Residue replacements in a minibinder against lumazine synthase

The target is 6,7-dimethyl-8-ribityllumazine synthase from a Bacteroidia bacterium.

Target sequence: MAYRRSAKNSPKAATAANTAGCTIGIVTAGWHSDVTDKLLAGALETLKESGFTSSSVIIRKVPGSFEIPAAASWLIHKHAPGAVICLGCIIRGETPHFDFIAQAVSMGIMKLNLKYNIPVIFGVLTTNTVRQALERSGGKAGNKGTEAASAALEMLKLKESI

Starting binder, the first reference: RRRRRREDDDEIDDELSKAAYELFILMDDNEKNDGPYAKKLRKKAKEYFSKFLSSPFSDLEDKYKLLDELKEIIEELKKQ

Predicted starting complex, target first:
């Protein structure tokens, strides 16, 4: 038998504009806004194409990527989203502590997945140069924000079927 | 300065987020409209969306002013 959403997630129980039947949180970092604003645009476009409306998407900005895990945790407690997309940019050579910050952020986000039992997606670019980050935020190498939003949606589907 | 003040701040931030995403949706839906007024509106919309992103810790009065400005542009884009 094919797996299906529960009756509580049927079109008649959910709003017609939201295919996942849940709210999506987005935490985006302000450091390197020329990159992170493009990541955000990619994520928002992906959510729009999947039917999410303004009432089902919550956007919050933090100063930098190190603040992402805390803000994601606060967003989860306040709004009980079905998933959180974390967007950021950490460039080697911009900070003497690149590896420390990147590891702390990635570990913090990974722990939120297990602690809150929802997808919390690592959409944080960790590159050697700003040019490499721009290439991955709507340039030649795609858009990490788009990929992060797609991953959030795929994880929501997996959680329903697994 | 206690629960009441924080609750008001939380409500405006939620309203700003909803307005900002609605504005994004409308900018995207209006992308191919080549009319000069539509182009001017989309440029203005991009500026205010960026203002939302750039000023997360604005005082309460500035947040309400931004919300009013976002709603105004939203209504103009809906007419296009």
């Amino acid at each position: 038998m094919a797996y299906r959403r529960s009756a509580k997630n049927s079109p008649k129980a959910a709003t017609a504009a939201n295919t996942a039947g849940c709210t999506i949180g987005i935490v985006t970092a302000g450091w390197h806004s020329d990159v992170t604003d493009k990541l955000l645009a990619g994520a928002l476009e992906t959510l729009k194409e999947s039917g999410f409306t303004s009432s089902s998407v919550i956007i919050r900005k933090v100063p930098g990527s190190f603040e992402i895990p805390a803000a994601a945790s606060w967003l989860i407690h306040k709004h009980a989203p079905g998933a959180v997309i974390c967007l950021g940019c950490i460039i080697r050579g911009e900070t003497p502590h690149f590896d420390f910050i990147a590891q702390a952020v990635s570990m913090g986000i990974m722990k939120l997945n297990l602690k809150y039992n929802i997808p919390v997606i690592f959409g944080v670019l960790t590159t050697n140069t700003v040019r490499q980050a721009l290439e991955r935020s709507g340039g030649k190498a795609g858009n990490k924000g788009t990929e992060a939003a797609s991953a959030a949606l795929e994880m929501l589907k997996l959680k329903e079927s697994i | 300065r206690r629960r009441r003040r924080r609750e008001d701040d939380d409500e405006i931030d939620d309203e700003l987020s909803k307005a900002a995403y609605e504005l994004f949706i409308l900018m995207d839906d209006n992308e191919k409209n080549d009319g000069p007024y539509a182009k001017k509106l989309r440029k203005k919309a991009k500026e205010y969306f960026s203002k939302f992103l750039s000023s997360p810790f604005s005082d309460l009065e500035d947040k309400y002013k931004l919300l009013d400005e976002l709603k105004e542009i939203i209504e103009e884009l809906k007419k296009q």

Nothing here has been measured, and all structures and effects on binding are computed predictions.

With S17W and K18S, the first design is expected to be a much weaker binder. On the binder's first helix, S17 hydrogen-bonds to the backbone of target I59 and K18 rests against target S54. The variant has no reliable placement. Tryptophan may be too bulky so near the target's strand, though either replacement could be responsible.

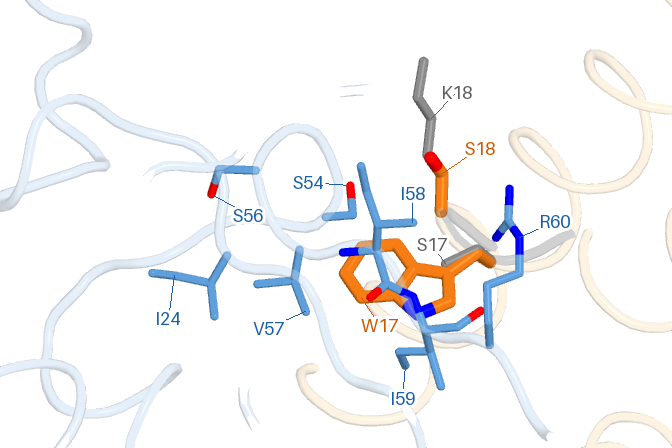
S17W and K18S overlaid on the reference pose near target S54 and I59, with old side chains gray, new ones orange and target residues blue. Only one of the repeated predictions is pictured each time, with dashes for its possible hydrogen bonds; a bond that most other predictions lack is treated as absent in the text.

Pairing S17A with F24N also predicts a much weaker binder, with no dependable pose. Alanine lacks the hydroxyl for the bond to target I59, and polar asparagine probably cannot match the way F24 covers target A41, L44 and E45.

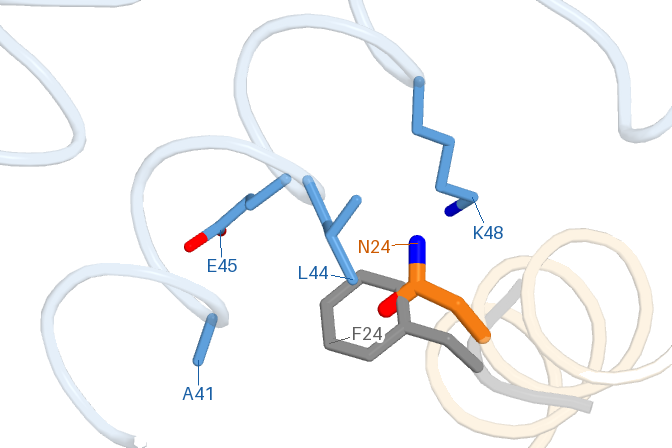
F24N overlaid on the reference pose beside target A41, L44, E45 and K48.

S50K, on the second helix, is expected to make a stronger binder and becomes the reference. The serine has no consistent contact, while lysine just reaches target D37, suggesting a benefit from opposite charges.

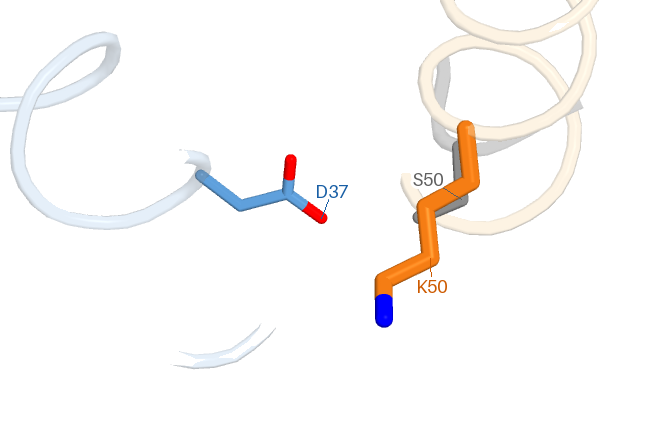
S50K beside target D37.

For E22D with F24Y, the expectation is a weaker binder. D22 turns a glancing contact with target S54 into a hydrogen bond. Y24 stays against target L44 and E45 and bonds to the backbone of A41, and binder D28 no longer sits near the like-charged E45. These changes look helpful, so the contacts do not explain the loss.

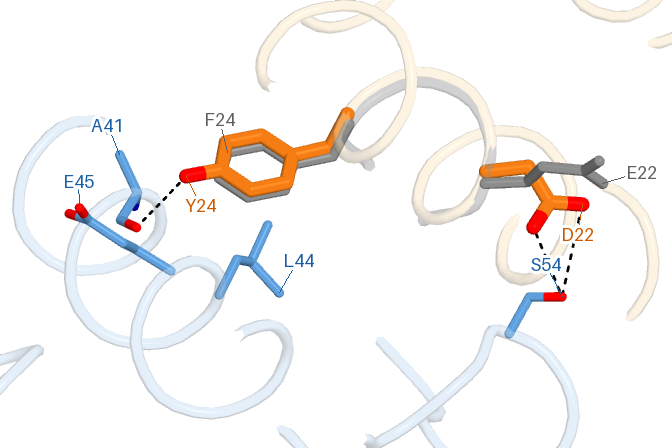
F24Y and E22D with target A41, L44, E45 and S54.

E22A plus F57I should give a much weaker binder. In the reference, E22 only grazes target S54, and F57, in a binder loop, grazes target P63. Such light contacts do not account for the variant's lack of a convincing pose.

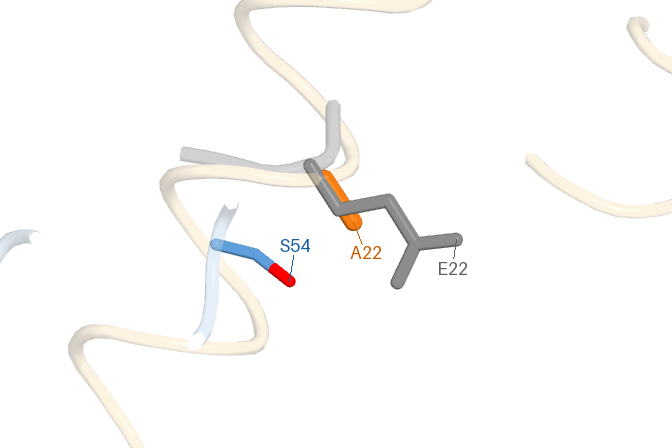
E22A overlaid on the reference pose near target S54.

Replacing two first-helix aspartates, D10W and D14Y, is expected to yield a much weaker binder. D10 forms a salt bridge with target K78, and D14 with target R60. Neutral aromatics cannot supply that charge pairing, which may be why the pose becomes uncertain.

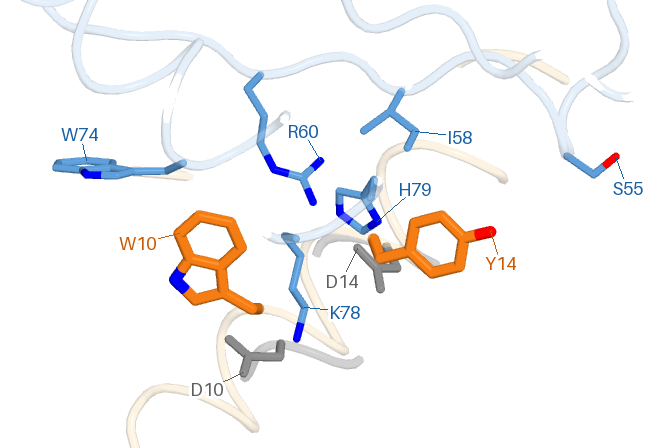
D10W and D14Y near target R60, W74, K78 and H79.

K50E makes for a weaker binder in the prediction. The lysine's light touch on target D37 disappears, and glutamate finds no steady partner. Together with the serine result, this suggests that positive charge suits the spot.

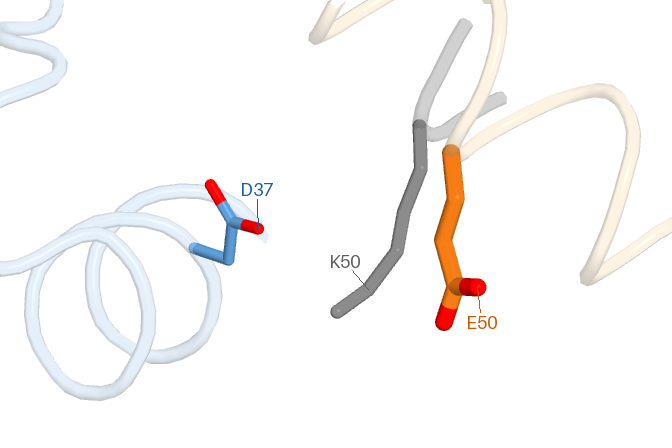
K50E beside target D37.

The design with Y21F and E47K is expected to be a stronger binder, and both replacements carry forward. Y21 packs against target L44, T53, S54 and V57 and hydrogen-bonds to the backbone at target K48 and F52. F21 packs against all of them, so the hydroxyl appears dispensable. Position 47, on the second helix, has no lasting target contact either way, but its share of the gain cannot be separated out.

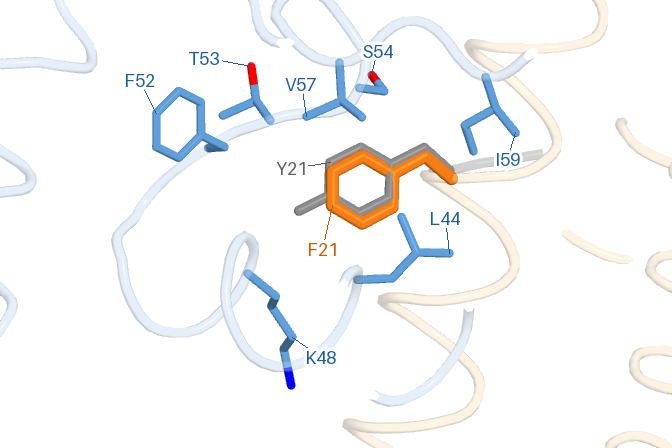
Y21F among target L44, K48, F52, T53, S54 and V57.

A much weaker binder is predicted from S17N with L53Q, and no pose is trustworthy. Asparagine may not reproduce the serine's bond to target I59, while glutamine puts a polar amide where second-helix L53 lies against target L40 and K61.

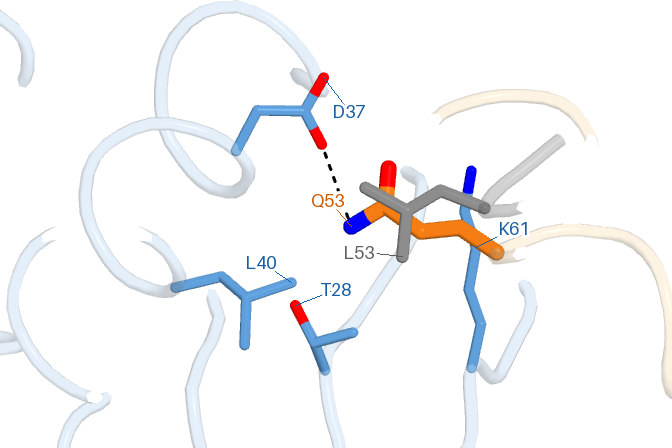
L53Q near target D37, L40 and K61.

F24V alone is expected to produce a much weaker binder, again without a reliable placement. Valine is hydrophobic but short, and probably cannot span target A41, L44 and E45 as the ring does. The weaker designs containing asparagine or tyrosine here are also consistent with a preference for phenylalanine.

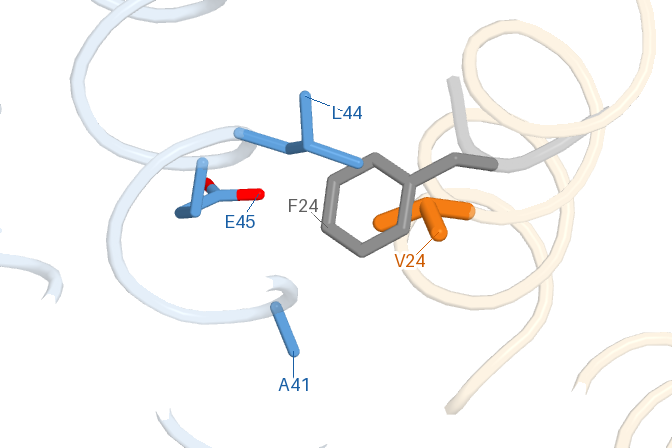
F24V facing target A41, L44 and E45.

With D13Y, on the first helix, the binder is expected to be weaker. The aspartate only brushes target R60, whereas tyrosine packs against it. The added contact may not make up for removing a negative charge beside an arginine.

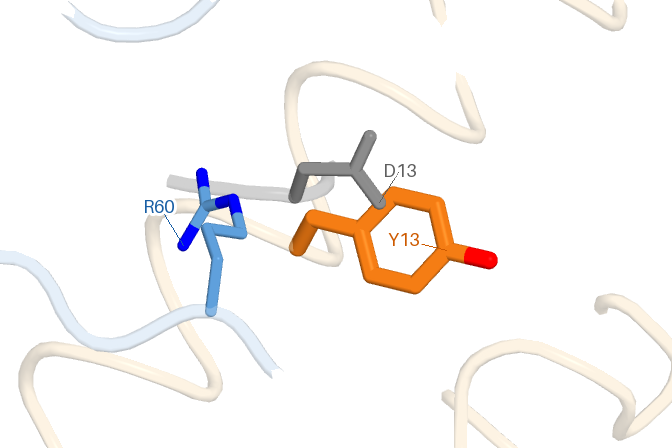
D13Y beside target R60.

F21E and D28N together predict a much weaker binder with no credible pose. Glutamate brings charge into the ring's site by target L44, F52 and V57, where burying it is probably costly. Asparagine relieves D28's closeness to the like-charged target E45, but gives up its salt bridge with target K48.

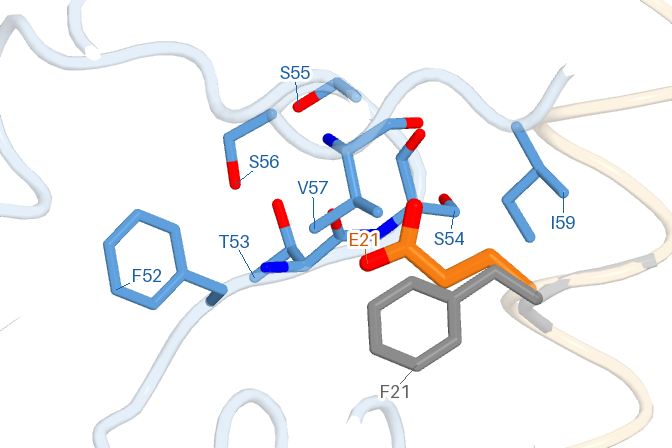
F21E overlaid on the reference pose near target F52, T53, S54 and V57.

Y48L with F49M, on the second helix, is expected to be a weaker binder. Position 48 has no steady target contact before or after. F49 packs against target L40 and L44 and methionine does not, making that lost packing the likelier cause.

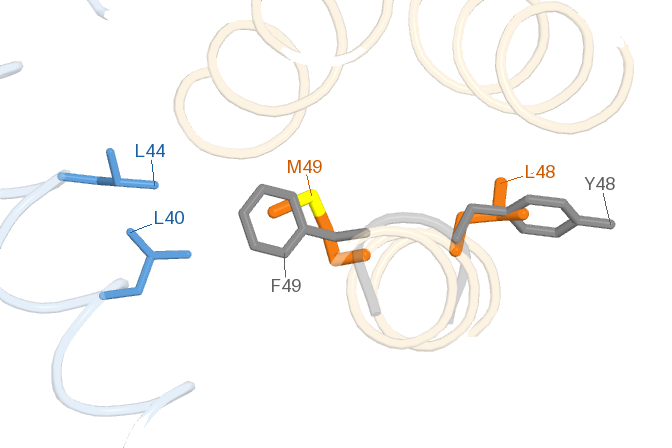
F49M and Y48L near target L40 and L44.

For D10R with E22Q, the prediction is a weaker binder. Arginine trades D10's packing and salt bridge with target K78 for a faint contact between like charges. Q22 skims target S54 just as E22 does, so the charge reversal looks more to blame.

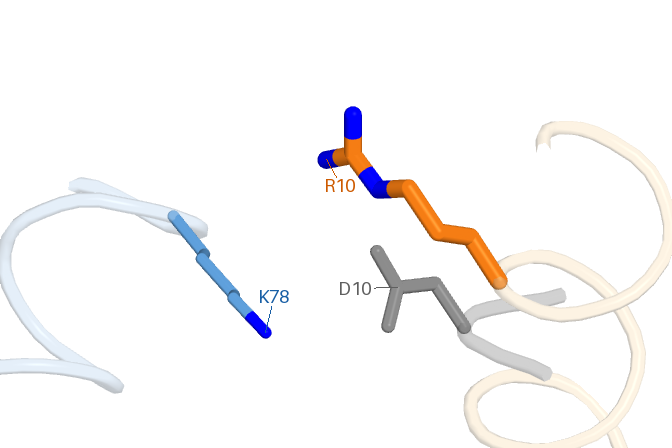
D10R beside target K78.

Combining D13E and L53V is expected to give a stronger binder, which becomes the reference. The longer E13 packs against target R60, makes a backbone hydrogen bond with it and forms a salt bridge with target K61. V53 sits against target T36 and D37, where leucine touched L40 and K61. The pose also shifts: binder S17 now packs against target I59, and binder F52 against target L40 and K61, while binder D28 stops packing against target K48. Neither replacement can take sole credit.

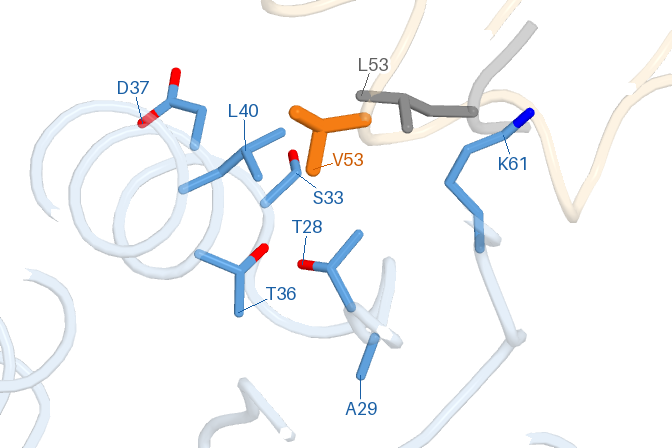
L53V among target S33, T36, D37, L40 and K61.

E13Y with F52W should be a much weaker binder, and its pose is uncertain. Tyrosine again removes the acid beside target R60, this time along with the bridge to K61. Tryptophan may crowd the space that binder F52 fills against target L40, I59 and K61.

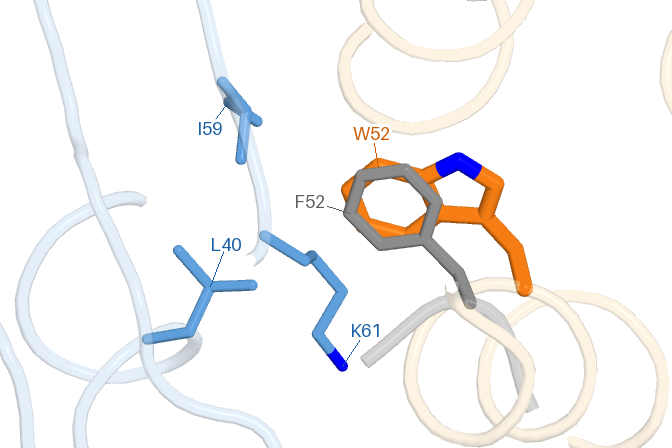
F52W near target L40, I59 and K61.

From A20T with E22D, a stronger binder is expected, and both are kept. On the first helix, T20 lightly touches target I59, where alanine has no steady contact, and D22 hydrogen-bonds to target S54. Binder V53 gains packing with target S33, and binder S55 a backbone hydrogen bond to target K61. Binder F52 stops packing against target K61, and binder P56 against target K61 and V62. Since E22D is tolerated here, F24Y is the likelier culprit in their earlier pairing.

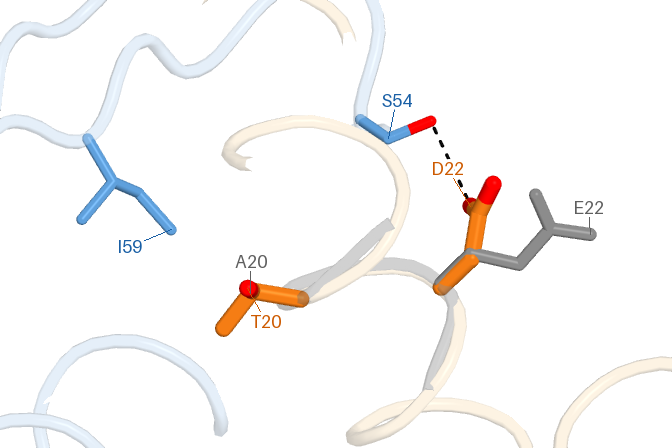
E22D and A20T beside target S54 and I59.

That design is the best overall and is predicted to be a much stronger binder than the start, with a confidently modelled interface. It carries D13E, A20T, Y21F, E22D, E47K, S50K and L53V.

Final binder: RRRRRREDDDEIEDELSKATFDLFILMDDNEKNDGPYAKKLRKKAKKYFKKFVSSPFSDLEDKYKLLDELKEIIEELKKQ

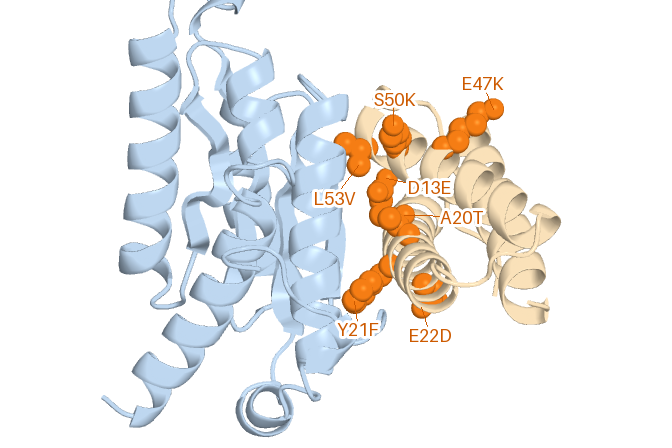
The final complex, with the target pale blue, the binder pale orange and side chains that differ from the start as orange spheres.

For this target, the predictions favor a core of phenylalanines. Binder F21 fills the site by target L44, F52 and V57, F24 covers target A41, L44 and E45, F49 lies on target L40 and L44, and binder F52 meets target L40 and I59. The evidence is clearest at 24, where shrinking the ring alone brings a large predicted loss. Next to this core, they favor a small serine at 17 for the backbone of target I59, and a compact hydrophobic side chain at 53.

Around the edge, the predictions favor complementary charge: acids at binder 10, 13 and 14 for target K78 and R60, and lysine at 50 for target D37. The best design also has acids at 28 and 29 for target K48, and aspartate at 22 for target S54. They disfavor aromatics in place of the acids at 10, 13 and 14, reversed charges at 10 or 50, and charged, polar or larger side chains in the core, although much of that evidence comes from paired replacements.